Fitting a minibinder to a precorrin methylase-like protein

How can a binder cover greasy helical side chains while satisfying the polar groups and loop backbone beside them? That is the problem posed by this site on a precorrin methylase-like protein from Nostocales.

Target sequence: MQQVFWVGIGCKRGTSRQLIDWAIEEAFRENQLFQSAIAGVATINTKASEVGLIELCHLRNFPLKTFSGQILRSVCVPNPATITDHKVGTPSVAEAAAILAATQASLLTASPFGSTEALGVRLLVPKQIFQLQGQPGAVTLAVAQASNIMSITKIN

Starting 90-residue minibinder: QSLEEALLLAENMIKQKGSKEQMKIFNKLKKAMKNHKGKTAEKYFKQAQAAARKRGMQMLVLTLELAMHQFKIELAVWQKANGISPDDDD

A model of the two together, with the target as the first chain:
């Protein structure tokens, strides 16, 4: 299975590994995505030390990528023309982290023979918040895909 | 992803789909990075981003973000090694 999904995660301090794992399972089930295609997890550097997140990444053998708040705030959502929603010019931390991790992955797969037009990133799952009543913690989650632009049928 | 790799990919994107003006701005950005001119690099980075956004070059925008991120890390290391305060940058 080709691993193309980057899961951007924000979470409240002390969120358990089990809640994070549940959030990933629910998000992928709801969006009909295969968890076997998860390439890794991305987050803001201030969450890199959260025990639940670290434990999850170790148990599932996910790389964990971290980014500074400064770079996350400057990211733009790919393909904004299709978003009729609302606004707001910048993505959430979870969305920006997913986008940047997928971008890094796309650049690493650059063909030595091909043009860079084939490189692309798509935000598949915009921010979702996961929380169980009666349990501490909350997970903010988004999913971005590193993909070939030609396989994204959105442009002609 | 090293800074040099990100810059090479950004350059190729500009060569393939960009304009001569974008290449001129990008070359000034690279020169500022090579010379450890943090404020000058940020100025040309903003210009490069604006030009890329105007032309709808989303991958170039993201690639330049990653390059600038890596540059700031390397610049901080270089400044510490050379006794230069970030506030005293160009």
């Amino acid at each position: 299975m080709q691993q193309v999904f980057w899961v951007g995660i924000g979470c409240k301090r002390g969120t358990s590994r089990q809640l994070i794992d549940w959030a990933i399972e629910e998000a992928f089930r709801e969006n009909q995505l295969f968890q076997s295609a998860i390439a890794g997890v991305a987050t803001i550097n201030t969450k890199a030390s959260e025990v639940g997140l670290i434990e999850l990444c170790h148990l599932r053998n996910f790389p964990l990528k971290t980014f500074s708040g400064q770079i996350l705030r400057s990211v733009c959502v790919p393909n904004p023309a299709t978003i009729t929603d609302h606004k707001v010019g910048t993505p959430s931390v979870a969305e920006a982290a997913a986008i940047l991790a997928a971008t890094q992955a796309s650049l690493l797969t650059a063909s030595p023979f091909g043009s860079t037009e084939a490189l692309g990133v798509r935000l598949l799952v915009p921010k979702q918040i996961f929380q169980l009543q009666g349990q501490p913690g909350a997970v903010t989650l988004a999913v971005a895909q590193a993909s070939n632009i030609m396989s994204i049928t959105k442009i002609n | 992803q090293s800074l040099e790799e990100a810059l090479l990919l950004a350059e190729n994107m500009i060569k393939q789909k960009g304009s001569k003006e974008q290449m001129k701005i990008f070359n000034k950005l690279k020169k500022a990075m090579k010379n450890h001119k943090g404020k000058t690099a940020e100025k040309y980075f903003k210009q490069a981003q604006a030009a890329a956004r105007k032309r709808g070059m989303q991958m170039l925008v993201l690639t330049l973000e990653l390059a600038m991120h890596q540059f700031k890390i390397e610049l901080a290391v270089w400044q510490k090694a050379n006794g230069i305060s970030p506030d005293d940058d160009d």

All structures and binding effects here are computed, judged from predicted interfaces rather than measured. Each mutation is made in the binder and compared with the current lead, the best design so far. Only improvements carry forward.

Problem: Lys72, in helix 4, grazes target Gln70. Does Lys72Met tighten or loosen the modelled complex?

Solution: Neither; predicted binding is about the same. Methionine rests against target Gln70 and Ile71, and binder helix 1 gains contacts with target Pro112, without evident benefit.

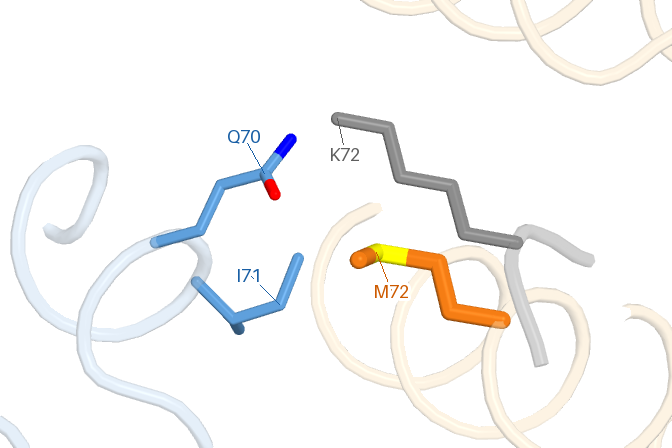
Lys72Met beside target Gln70 and Ile71, with the old side chain gray, the new one orange and target residues blue. In every panel, a dashed line is a polar contact in that particular model; the discussion ignores those that don't recur across predictions.

Problem: Ile25, in helix 2, has no lasting target contact. Is Ile25Leu positive, negative or null for affinity?

Solution: Null, the model suggests. Leucine also stays off the interface, which probably explains the tie despite added contacts elsewhere.

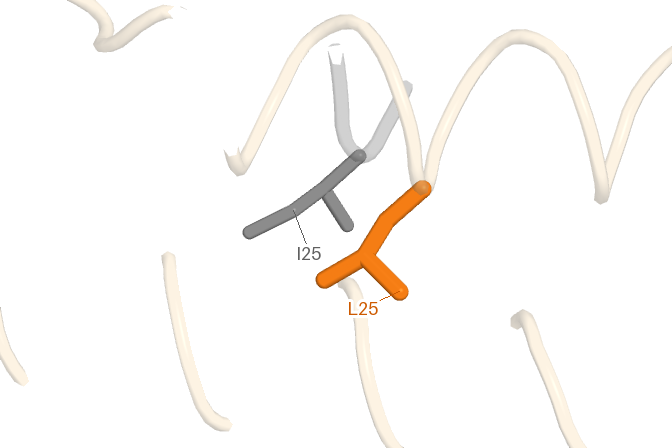
Ile25Leu, with no target residue near enough to draw.

Problem: Asn12, in helix 1, brushes target Thr116. Where does the Asn12Phe mutant land relative to the current lead?

Solution: Far below it in predicted binding, with no reliable placement on the target. A bulky ring may not fit beside this target loop.

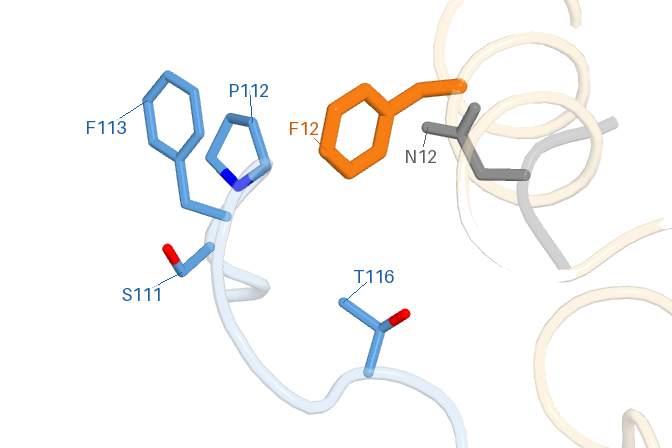
Asn12Phe with target Ser111, Pro112, Phe113 and Thr116.

Problem: Lys17, in helix 1, lies against target Glu117. Would you regret ordering Lys17Asn?

Solution: Probably; predicted binding worsens, and the binding geometry becomes uncertain. Shorter, neutral asparagine may forfeit an attraction between opposite charges.

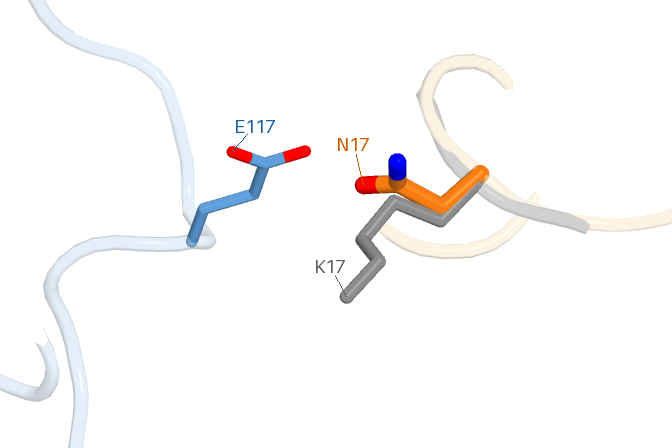
Lys17Asn, overlaid on the earlier design's pose, near target Glu117.

Problem: Leu9, in helix 1, contacts target Leu107. Does Leu9His damage the interface?

Solution: No, predicted binding improves greatly, and this mutant becomes the current lead. Histidine nestles against target Leu107, Ala110 and Pro112, hydrogen-bonding to the backbones of the first two. Binder Leu8 and Asn12 also engage the loop around target Pro112. Histidine plausibly suits this junction of helix and loop better than leucine, though the hydrogen bonds need not be the cause.

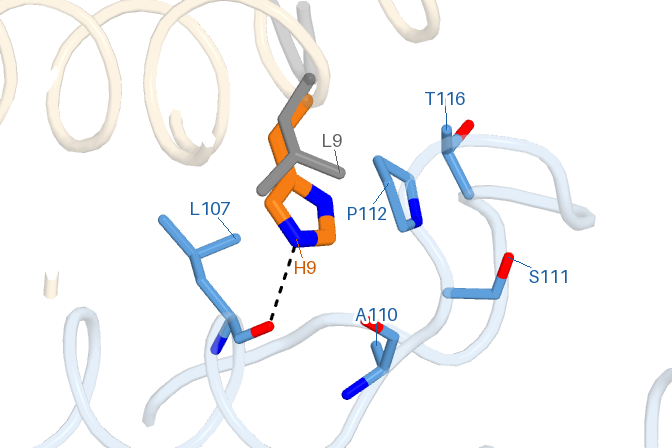
Leu9His with target Leu107, Ala110 and Pro112.

Problem: Glu42, in helix 3, scarcely reaches target Gln70. Does Glu42Trp tighten or loosen the complex?

Solution: It tightens the modelled complex and joins the current lead. Tryptophan leans on target Gln70, while binder Gln58 and Glu65 gain contacts and Gln16 loses some packing. Either the ring or the removal of negative charge could be responsible.

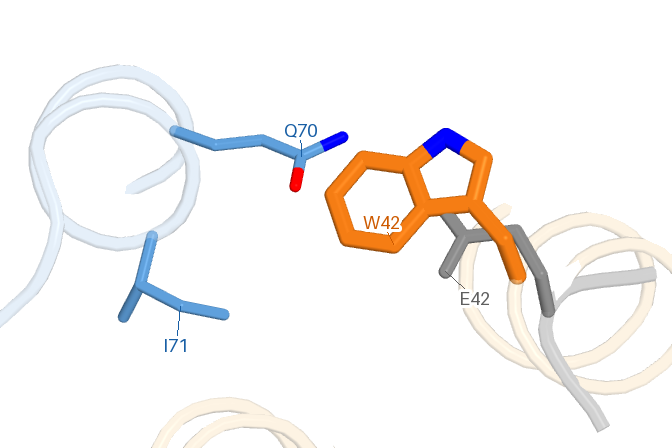
Glu42Trp beside target Gln70 and Ile71.

Problem: His69, in helix 4, sits against target Phe67 and Ile71. Rate His69Met as positive, negative or null for affinity.

Solution: Strongly negative in the prediction, which yields no dependable bound arrangement. Flexible methionine perhaps cannot replace the ring's shape or polarity.

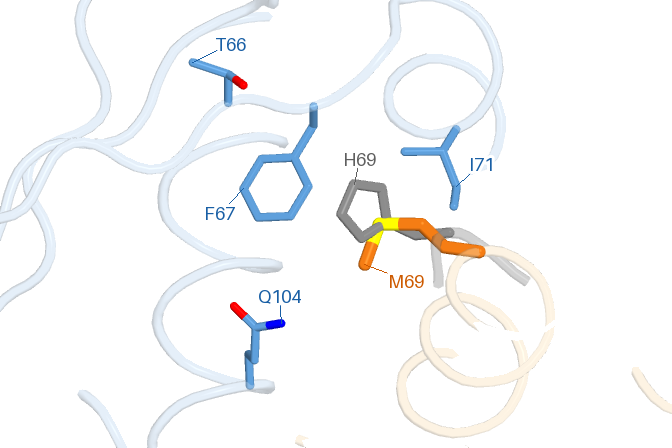
His69Met with target Phe67, Ile71 and Gln104.

Problem: Leu8, in helix 1, covers target Pro112 and Phe113. Where does Leu8Ile land against the current lead?

Solution: Below it in predicted binding. Isoleucine keeps both partners, but binder His9 loses its hydrogen bond to the target Ala110 backbone. Branching nearer the main chain may disturb the local fit.

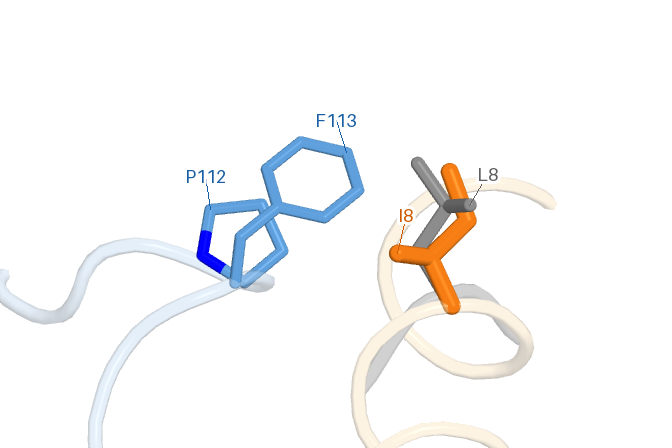
Leu8Ile beside target Pro112 and Phe113.

Problem: Gln1, in the binder's opening loop, meets target Gln104 and Leu108. Is Gln1Leu an order you would regret?

Solution: No, it improves predicted binding and is kept. Leucine retains both partners and adds target Leu107, probably matching this greasy patch better than an amide does.

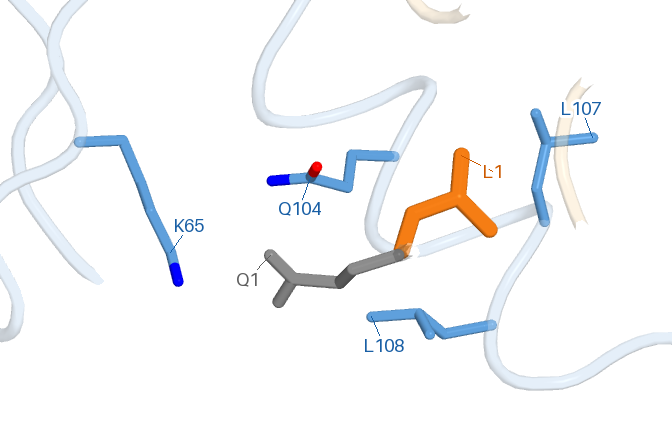
Gln1Leu with target Gln104, Leu107 and Leu108.

Problem: Glu65, in helix 4, contacts target Ser74, Val75 and Leu100, hydrogen-bonding to the serine and the valine's backbone. Does Glu65Ala harm the interface?

Solution: No, binding is predicted to benefit, and the mutation is kept. Alanine only skims those residues and target Ile71, while binder Leu62 gains contact with target Val75. Stripping water from the carboxylate may cost more than its hydrogen bonds repay.

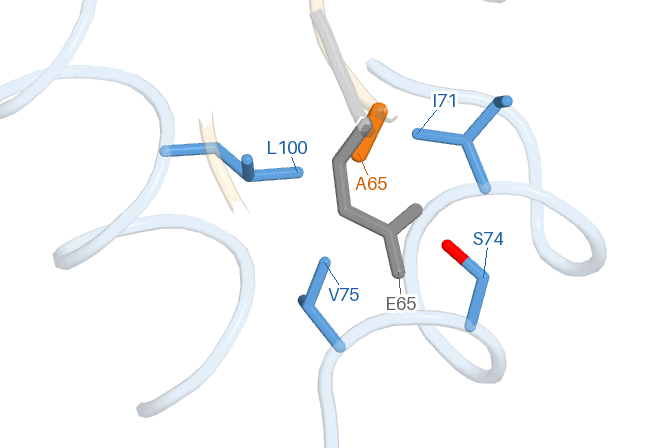
Glu65Ala among target Ile71, Ser74, Val75 and Leu100.

Problem: Arg53, in helix 3, touches target Val77 and hydrogen-bonds to the target Ser74 backbone. Does Arg53Tyr tighten or loosen the complex?

Solution: Neither; modelled binding hardly changes. Tyrosine lies along target Cys76, Val77 and Pro78, perhaps offsetting the lost hydrogen bond with broader packing.

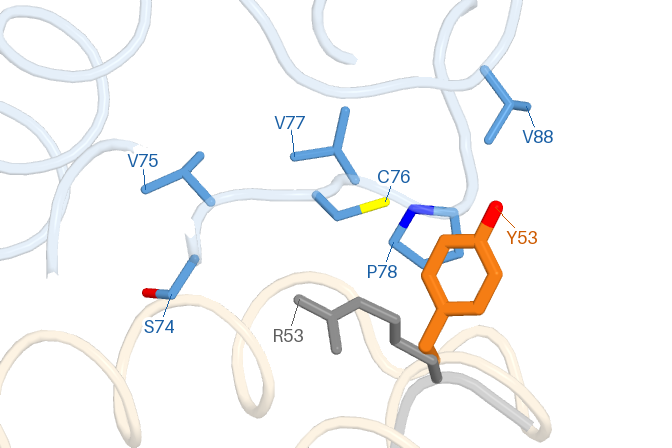
Arg53Tyr with target Ser74, Cys76, Val77 and Pro78.

Problem: Leu62, in helix 4, presses against target Val75, Ile99 and Thr103. Is Leu62Gln positive, negative or null?

Solution: Null for predicted affinity. Glutamine gives up target Val75 but keeps the other two, and a new hydrogen bond to target Thr103 may compensate.

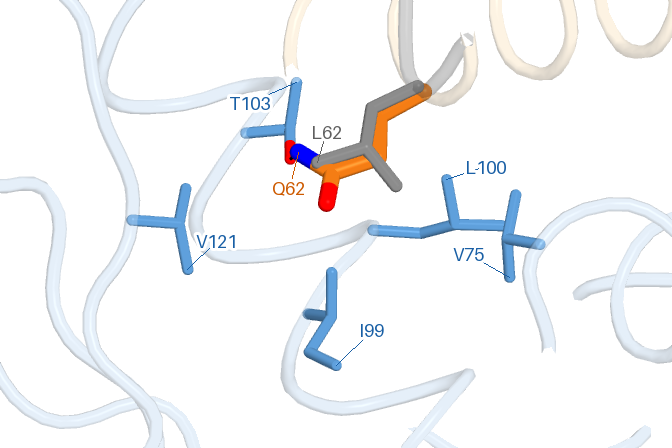
Leu62Gln with target Val75, Ile99 and Thr103.

Problem: Trp42, in helix 3, leans on target Gln70. Where does the Trp42Phe mutant stand against the current lead?

Solution: On par in predicted binding. Phenylalanine keeps that contact, so the larger ring seems unnecessary.

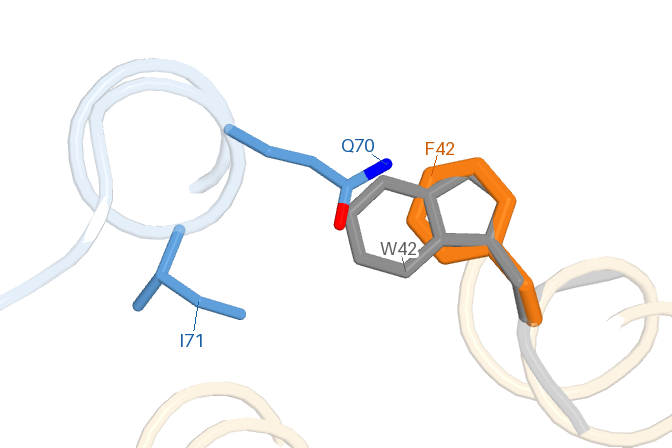
Trp42Phe beside target Gln70 and Ile71.

Problem: Thr63, in helix 4, touches target Leu107. Would you regret ordering Thr63Ile?

Solution: Not really; expected binding is about the same. Isoleucine meets the same residue, apparently gaining little from being greasier.

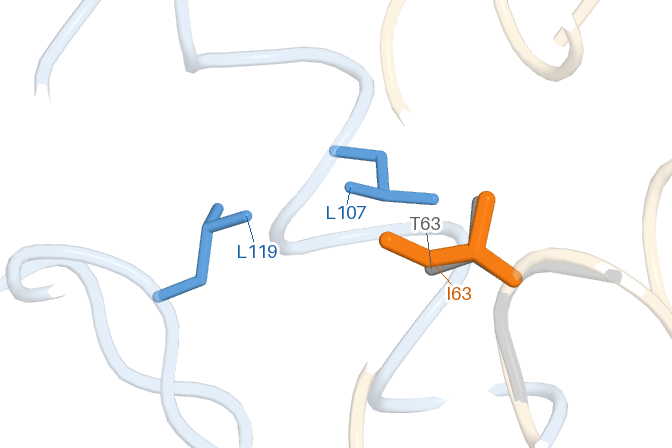
Thr63Ile near target Leu107 and Leu119.

Problem: His9, in helix 1, contacts target Leu107, Ala110 and Pro112, hydrogen-bonding to that leucine's backbone. Does His9Val damage the interface?

Solution: No, predicted binding holds, though histidine stays in the current lead. Valine merely grazes target Leu107, Thr116 and Leu119, and binder Asn12 loses some loop contacts. The contacts do not explain the tie; the earlier gain may owe more to removing leucine than to histidine's hydrogen bonds.

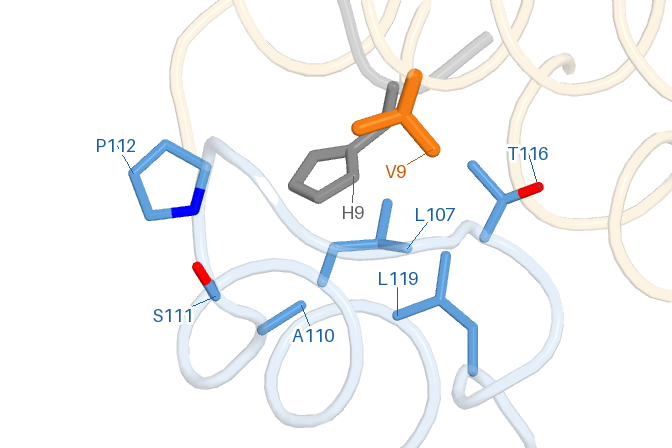
His9Val with target Leu107, Ala110, Pro112, Thr116 and Leu119.

Problem: Met13, in helix 1, rests on target Thr116. Does Met13His tighten or loosen the complex?

Solution: Neither, according to the model. Histidine keeps the contact, suggesting that either side chain can serve.

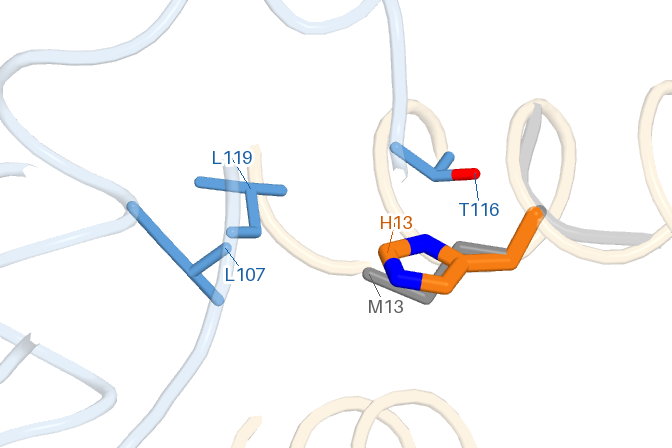
Met13His near target Leu107, Thr116 and Leu119.

Problem: Trp42, in helix 3, still meets target Gln70. Rate Trp42Lys as positive, negative or null.

Solution: Null for computed affinity. Lysine hardly reaches target Gln70, and binder Leu66 loses touch with target Phe67. Since tryptophan, phenylalanine and lysine fare alike, losing glutamate probably explains the earlier improvement.

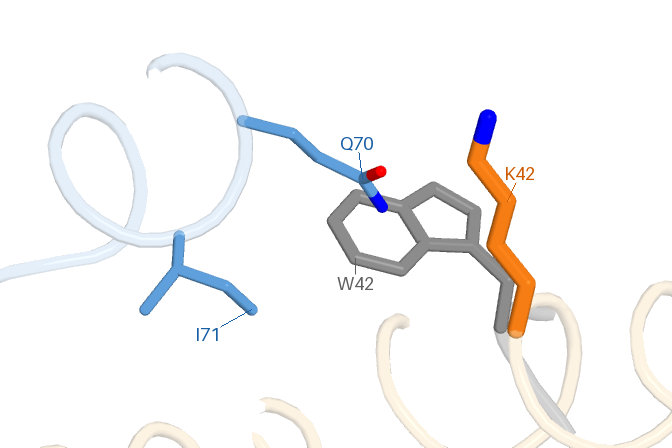
Trp42Lys beside target Gln70 and Ile71.

Problem: Leu66, in helix 4, sits among target Phe67, Leu100, Thr103 and Gln104. Where does Leu66Tyr land relative to the current lead?

Solution: On par in predicted binding. Tyrosine keeps target Phe67 and Gln104 and hydrogen-bonds to the latter. That bond and new contacts from binder Gln58, Met59 and Val61 may balance the lost packing.

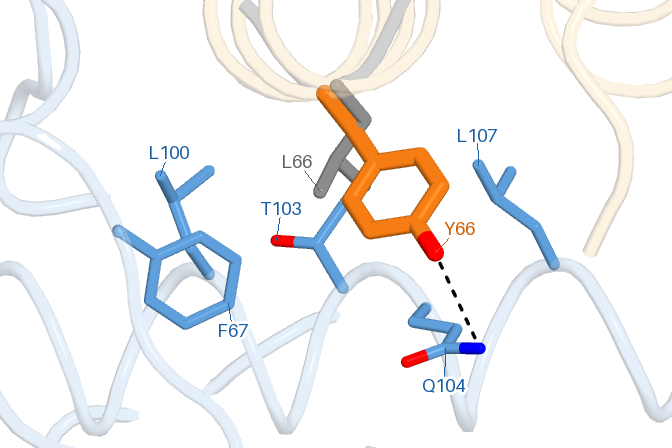
Leu66Tyr among target Phe67, Leu100, Thr103 and Gln104.

The best design overall carries Gln1Leu, Leu9His, Glu42Trp and Glu65Ala. It ranks far above the start in predicted binding, with a confidently modelled interface.

Final sequence: LSLEEALLHAENMIKQKGSKEQMKIFNKLKKAMKNHKGKTAWKYFKQAQAAARKRGMQMLVLTLALAMHQFKIELAVWQKANGISPDDDD

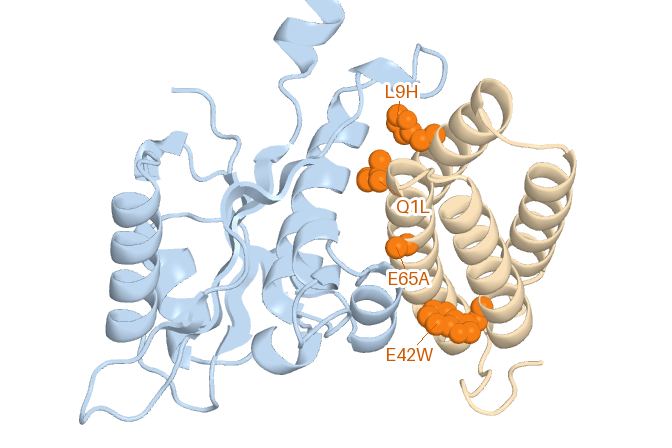
The final complex, with the target pale blue, the binder pale orange and side chains that differ from the start as orange spheres.

The predictions favor a nonpolar binder face bordered by hydrogen bonds. Binder Met59, Leu62, Thr63 and Leu66 cover the target surface around Ile99, Leu100, Thr103, Leu107 and Leu119, while binder Leu1 extends the cover to target Leu108. At the borders, binder Asn12 and Gln16 bond to the target's loop backbone between Pro112 and Thr116, and binder Gln49 and Arg53 bond to target Ser74.

Within the binder, the predictions favor leucine at 1 and 8, histidine or valine over leucine at 9, compact polar asparagine at 12, lysine at 17, small neutral alanine at 65 and the histidine ring at 69. Position 42 accepts an aromatic ring or lysine, and 13, 53, 62, 63, 66 and 72 tolerate the alternatives tried. The models argue against glutamate at 42 or 65, isoleucine at 8, phenylalanine at 12, asparagine at 17 and methionine at 69.